The target was a response regulator receiver domain-containing protein from Arcicella, or possibly one domain of it.

Target sequence: MELKCVIIDDEPRASLILVNFANRLNDLIVLDTFDTLKGGFDYLKSINYEVDIVFLDVQLNKESSIEHLLKTGEDKMLNIVFTSAYRASLFQDKNVQYFDWLEKPIPYRKFEELINNFRNK

Starting minibinder sequence: MTRRERKMAELVRKFKRFVRAVMEFAASGGISEEDAHEIVKALLASTDEEAGEILRELAKKYGASEENGRRAYRLLVDLVAFAEKLMSE

Structure prediction before any mutation:
Amino acid sequence: MELKCVIIDDEPRASLILVNFANRLNDLIVLDTFDTLKGGFDYLKSINYEVDIVFLDVQLNKESSIEHLLKTGEDKMLNIVFTSAYRASLFQDKNVQYFDWLEKPIPYRKFEELINNFRNK
Amino acid sequence: MTRRERKMAELVRKFKRFVRAVMEFAASGGISEEDAHEIVKALLASTDEEAGEILRELAKKYGASEENGRRAYRLLVDLVAFAEKLMSE
């Protein structure tokens, strides 16, 4: 029942909030955190995408994670949870696979519920 | 164990020390565990200056230990500095 995740977000404090939530759950391990798409996806390739969840910010600095996934198809290899200041409906026209969408600021209860739903799928 | 994996393990250790310090600070003022978790979140979302003000004001409002507040602050600053360096590598 121990899950593994990676966090990709260019804001260190946003990543630390997710690390805090994972630590409260005890059975969700953060393998690593990255502040660039290149760094994060290079790591994921290096572990053959062997991770349960990727928490992925929609906009990293000047880059769109959604546009990256549209070009690479890596969404098909992963269980992606997007994090964003904006709701998912603003991105409805993009054909990218994801497990869930967390709108910032993220309440712990929403994070916990998402993880419970992931375990029960 | 890689250098990166060792750094992530150290981040988690620093995180746990920080959270424990906030819990001890909160308990010293009779603040519930649930509210202490909200304090952790607020501190992480704040600048160092804002976090220091939050802890000082809570110590005043609830009679919580100022010494415990200063320890939580020092551990927060150490944690954030470590995390920023790690995440930029």

All structures and effects on binding described here were computed, and none was measured.

The first variant changed R to K at position 4, in binder helix 1, where the arginine lay against target D32, formed a salt bridge with it and hydrogen-bonded to the backbone of target T33. Predicted affinity decreased sharply, and the complex could no longer be modelled reliably. Lysine keeps the charge, so the site probably depends on arginine's broad guanidinium group, which can serve both partners at once.

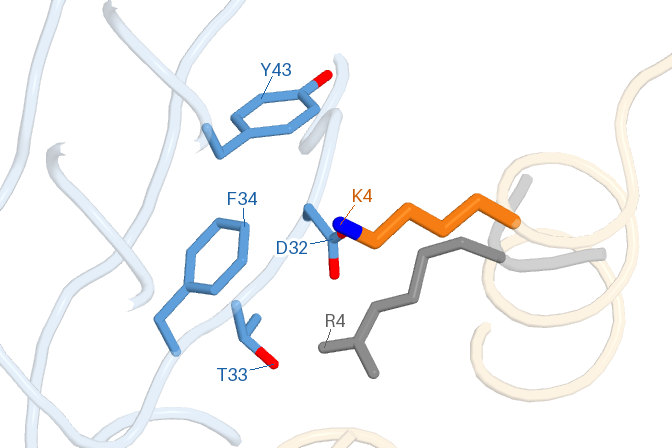
R to K at binder position 4 near target D32, T33, F34 and Y43, with the old side chain gray, the new one orange and target residues blue. Dashes in these pictures mark polar contacts in a single prediction; the text follows the consensus of the predictions, so the two can differ.

In binder helix 3, D48 formed a salt bridge with target R13. Substituting D to L at position 48 was predicted to be very harmful. The leucine only grazed R13, and the likely cost was the loss of a negative partner for that arginine. The starting design remained the running best.

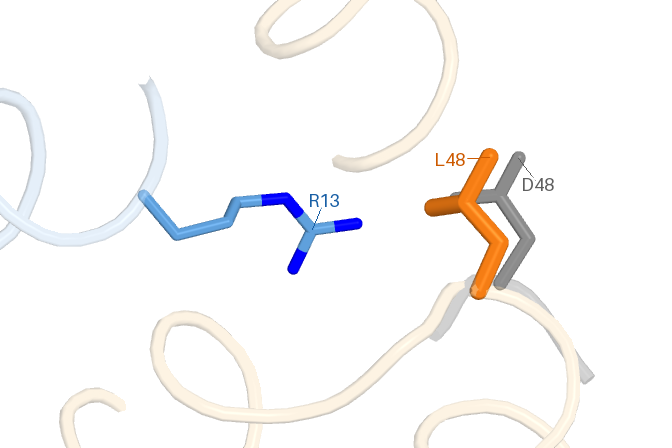
D to L at binder position 48, shown with target R13.

The next variant changed A to N at position 83, in helix 4, where the alanine rested against target L16. It ranked lower. The asparagine still touched L16 and added a hydrogen bond to the backbone of target P12, while binder M87 exchanged contact with target T33 for target D35. The new bond may not have repaid the cost of placing a larger, polar group beside a leucine.

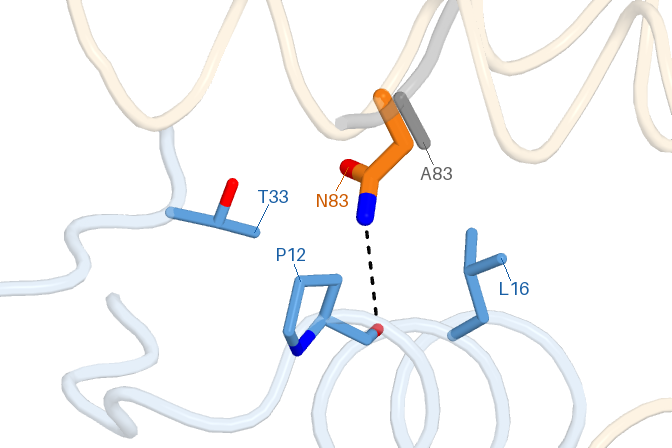
A to N at binder position 83, shown with target P12, L16 and T33.

Binder V12, in helix 1, made only marginal contact with target N23. With V to L at position 12, predicted affinity increased, and the variant became the running best. The leucine itself just brushed target V19 and V30, but binder F15 gained contact with target N23. Such light contacts leave the cause uncertain, although leucine's greater preference for helices may have contributed.

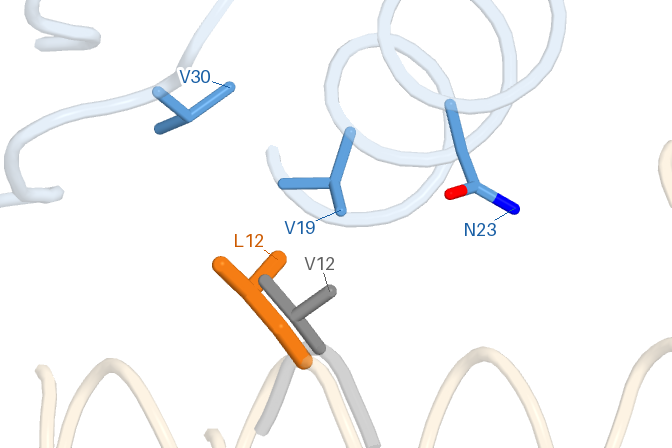
V to L at binder position 12, shown with target V19, N23 and V30.

In helix 2, binder L44 sat against target L16, I17 and N20. Changing L to A at position 44 was predicted to destabilize the complex severely, and no dependable binding arrangement emerged. A methyl group presumably left much of this largely hydrophobic patch uncovered.

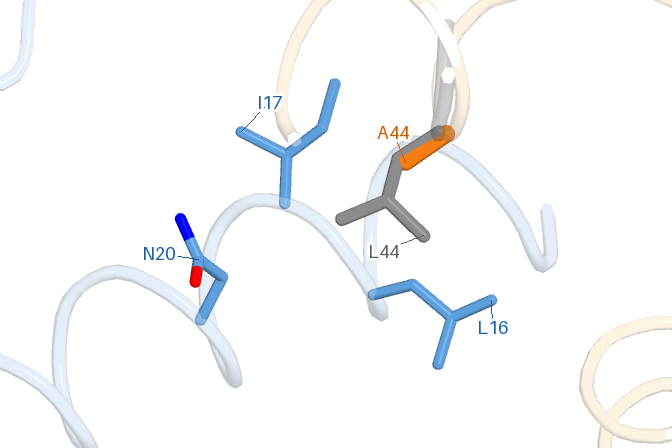
L to A at binder position 44, shown with target L16, I17 and N20.

The same leucine, with the same contacts, was next changed from L to V at position 44. This variant came out behind the running best in the prediction, though by less than the alanine variant. Valine retained target L16 and I17 and made a backbone hydrogen bond to target R13, but did not reach target N20, and binder F15 lost target N23. A shorter, branched side chain probably filled the site only partly.

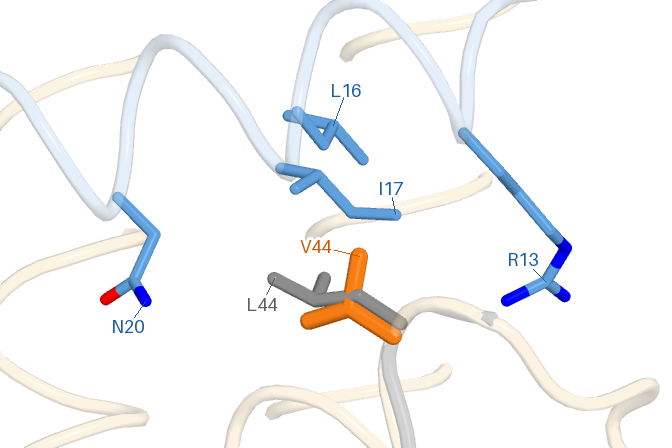
L to V at binder position 44, shown with target R13, L16, I17 and N20.

The neighbouring binder residue, A45, scarcely reached target I17. The substitution A to E at position 45 was predicted to be helpful and joined L12 in the running best. The glutamate settled against I17, suggesting that its methylene groups supplied nonpolar contact beyond the reach of alanine. No salt bridge was seen for it.

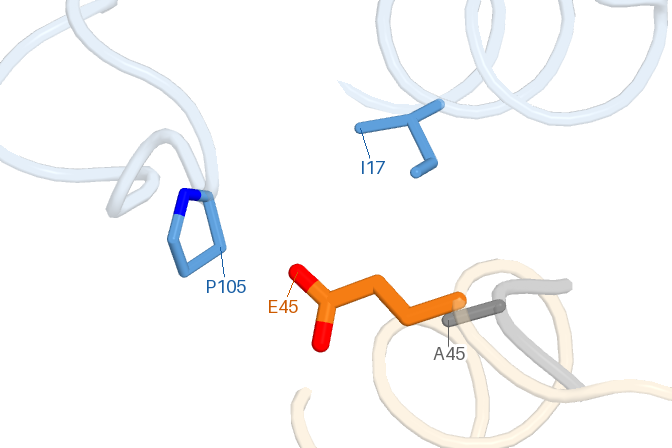
A to E at binder position 45, shown with target I17 and P105.

Another variant changed L to F at position 76, a helix 4 site in faint contact with target R13. It ranked far lower. The ring engaged R13 no more than leucine had. Binder F15 gained target L16 but lost target N23, binder L43 lost its backbone hydrogen bond to R13, and binder M87 lost target D35. These scattered changes suggest that the extra bulk disturbed the seating of the binder's helices.

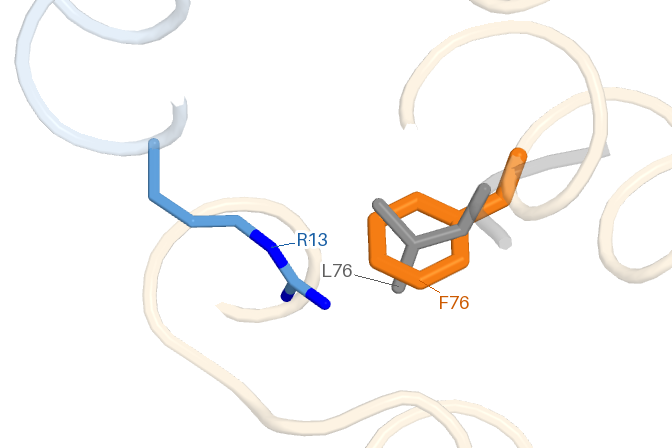
L to F at binder position 76, shown with target R13.

Two substitutions were then made together, H to N at position 37 and M to E at position 87. Binder H37, in helix 2, had contacted target R24, while M87, in helix 4, had spread over target P12, S15, T33, F34 and D35. The pair came out far behind in the prediction. N37 still met R24, and binder L44 gained a backbone hydrogen bond to target R13, but E87 kept only P12 and D35 and brought its negative charge close to that aspartate. Repulsion and lost packing at position 87 offer a plausible explanation, although neither substitution was tested alone.

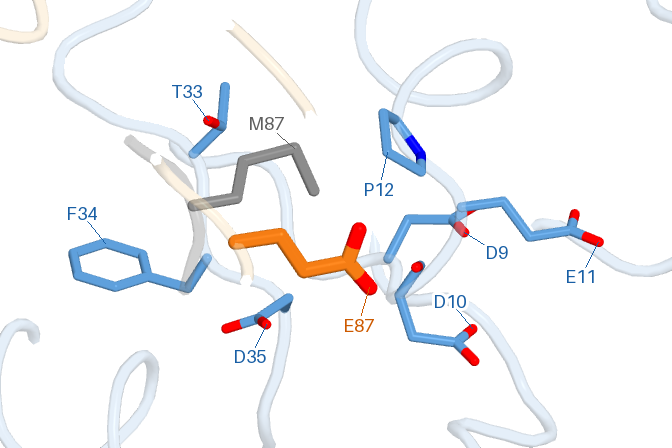
M to E at binder position 87, shown with target D9, D10, E11, P12, T33, F34 and D35.

The binder's C-terminal residue, E89, had no persistent contact with the target. Changing E to Q at position 89 was predicted to be harmless but brought no clear gain, and it was not kept. The glutamine also stayed clear of the target, which probably explains why the charge mattered little. Elsewhere, binder L44 gained a backbone hydrogen bond to target R13.

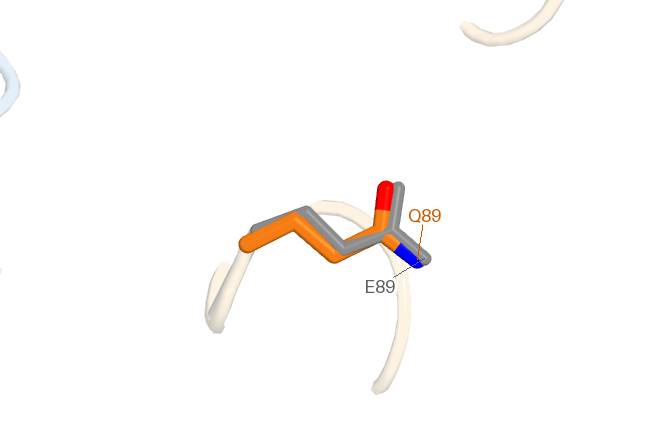
E to Q at binder position 89, with no target residue near enough to be drawn.

The substitution L to Q at position 44 again replaced the leucine covering target L16, I17 and N20. Predicted affinity decreased steeply, and the binder could not be placed with any certainty. Glutamine is roughly as large as leucine, so the site appeared to need hydrophobic character as well as volume.

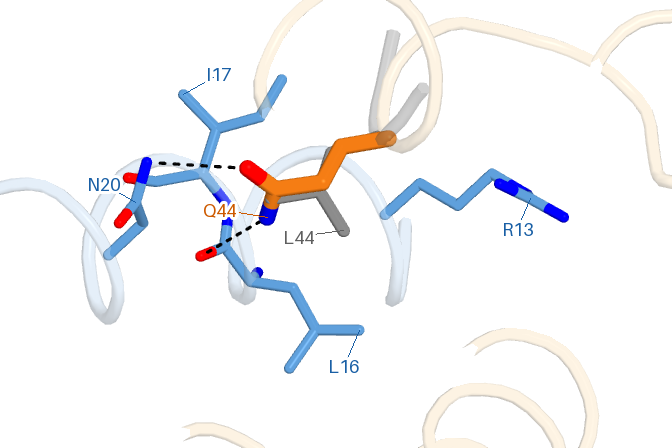
L to Q at binder position 44, shown with target R13, L16, I17 and N20.

Binder L11, in helix 1, lightly touched target L16. A variant with L to E at position 11 ranked far lower and yielded no trustworthy model of the complex. So slight a contact hardly accounts for the size of the effect. A charge may have been poorly tolerated beside L16, or the leucine may have supported the binder's own fold.

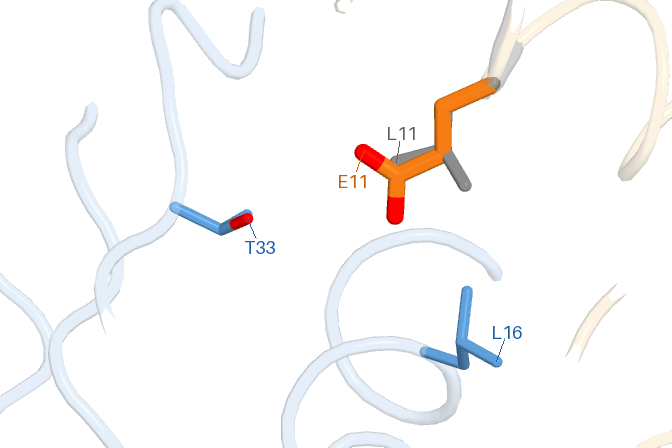
L to E at binder position 11, laid onto the earlier design's pose and shown with target L16 and T33.

Further along helix 1, binder F15 lay across target V19, N20 and N23. With F to T at position 15, the variant came out ahead in the prediction and became the running best. Threonine kept V19 and N20, binder K16 took over the contact with N23, and binder L44 gained a backbone hydrogen bond to target R13. The aromatic ring was apparently dispensable, and a less bulky residue may have let the helix settle more comfortably.

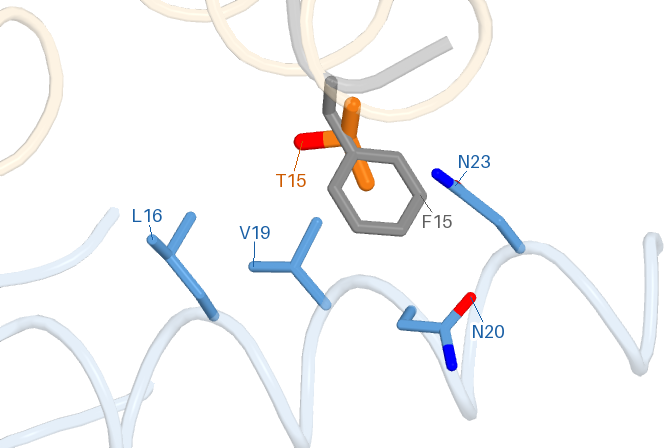
F to T at binder position 15, shown with target L16, V19, N20 and N23.

The next variant combined T to L at position 15 with L to F at position 44. In the running best, T15 touched target V19 and N20, while L44 touched target L16 and I17 and made a backbone hydrogen bond to target R13. The pair was predicted to stabilize the complex, and both were carried forward. L15 kept the threonine's partners, and F44 covered L16, I17 and N20 without the backbone bond. Binder M8 traded target L31 for V30, binder R4 lost its packing against target D32, and binder E45 drew away from I17. Fuller hydrophobic coverage would fit the earlier results at position 44, but the gain could not be assigned to either substitution.

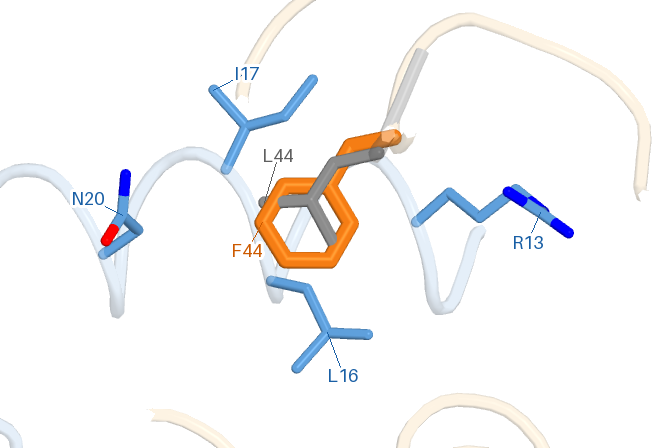
L to F at binder position 44, shown with target R13, L16, I17 and N20.

Binder L11, still only skimming target L16, was then changed from L to M at position 11. Predicted affinity was essentially unchanged, and leucine was retained. Methionine made fuller contact with L16 and reached target V19, and binder R4 again packed against target D32. However, binder M8 lost target V30, F44 lost target N20 and M87 lost target D35, so gains and losses may have cancelled. Together with the glutamate variant, this suggested that position 11 preferred a nonpolar residue.

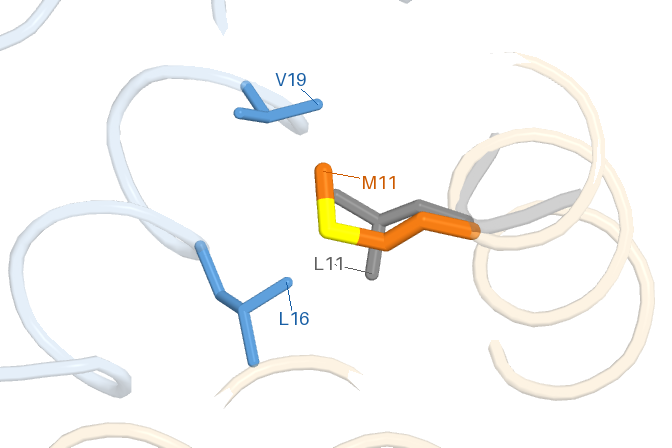
L to M at binder position 11, shown with target L16 and V19.

In helix 2, binder K41 leaned on target F21 and donated a hydrogen bond to the backbone of target I106. The variant with K to L at position 41 ranked about level with the running best and was not adopted. Leucine gave up the hydrogen bond but touched target I17 as well as F21, so added hydrophobic contact probably made up for the polar one.

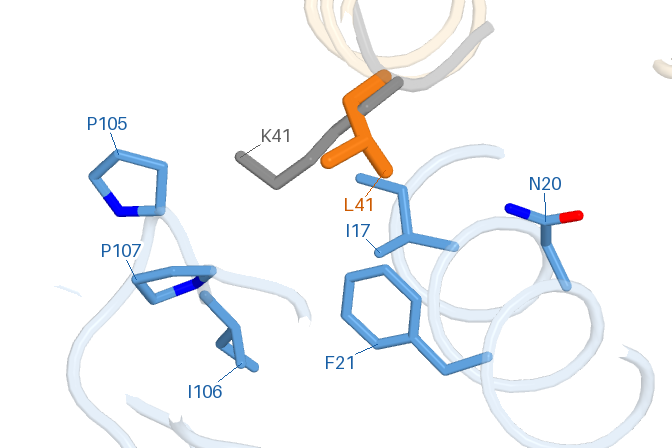
K to L at binder position 41, shown with target I17, N20, F21, P105, I106 and P107.

Binder V80, in helix 4, rested against target R13. Changing V to I at position 80 was predicted to be neutral, and the running best stayed as it was. Isoleucine made the same contact, and its additional carbon seemed to find nothing further to engage.

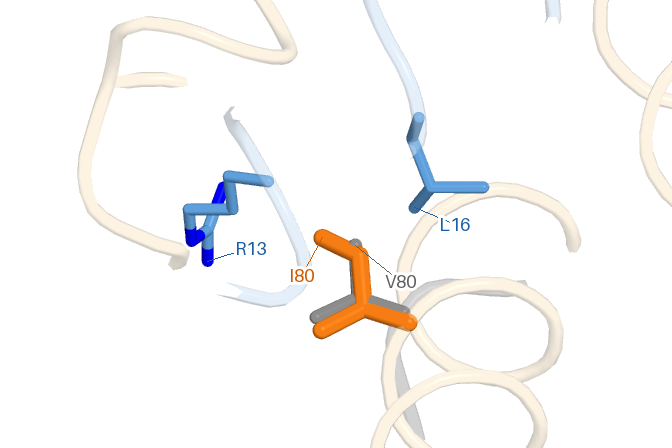
V to I at binder position 80, shown with target R13 and L16.

The adjacent binder residue, L79, lay against target L16. Substituting L to K at position 79 was predicted to destabilize the complex greatly, and no credible bound structure was obtained. Lysine probably introduced an unpaired charge among the nonpolar side chains surrounding L16.

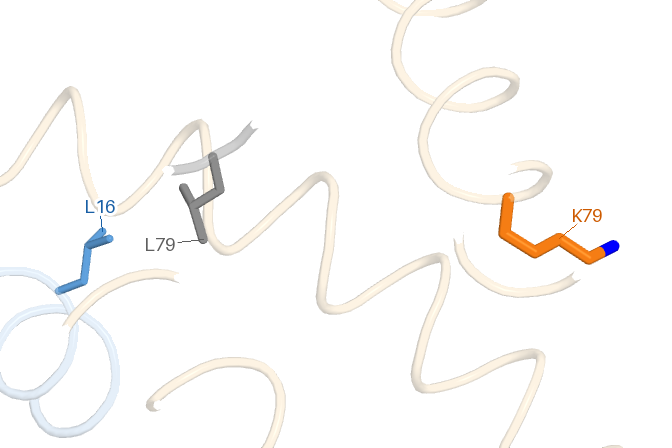
L to K at binder position 79, laid onto the earlier design's pose and shown with target L16.

The best design overall carried V to L at position 12, F to L at position 15, L to F at position 44 and A to E at position 45. It ranked far higher than the starting design, and its interface was predicted with confidence.

Final sequence: MTRRERKMAELLRKLKRFVRAVMEFAASGGISEEDAHEIVKALFESTDEEAGEILRELAKKYGASEENGRRAYRLLVDLVAFAEKLMSE

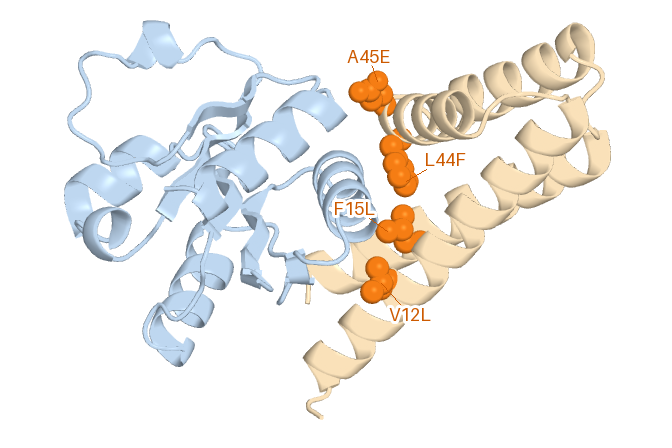
The whole final complex, with the target pale blue, the binder pale orange and the side chains that differ from the start as orange spheres.

For this target, the predictions favored a hydrophobic cover over its L16, I17 and V19, flanked by specific polar contacts. Binder position 44 called for a large nonpolar residue, either leucine or, as tested alongside L15, phenylalanine. Around target L16, the preferred binder residues were leucine at 79, alanine at 83 and leucine or methionine at 11. In helix 1, leucine was favored at 12, and threonine or leucine served at 15 without any need for a ring. Glutamate was favored over alanine at 45, although its contact with target I17 did not persist.

At the margins, the predictions favored arginine at binder position 4 for target D32 and the T33 backbone, and aspartate at 48 for target R13. Methionine at 87 suited the surface around target P12, with the caveat that it was only replaced together with H37. Positions 41, 80 and 89 tolerated the substitutions tried. The predictions argued against small or polar residues at 44, charges at 11 or 79, asparagine at 83, phenylalanine at 76, lysine in place of R4, removal of the acid at 48 and, less certainly, a negative charge beside target D35.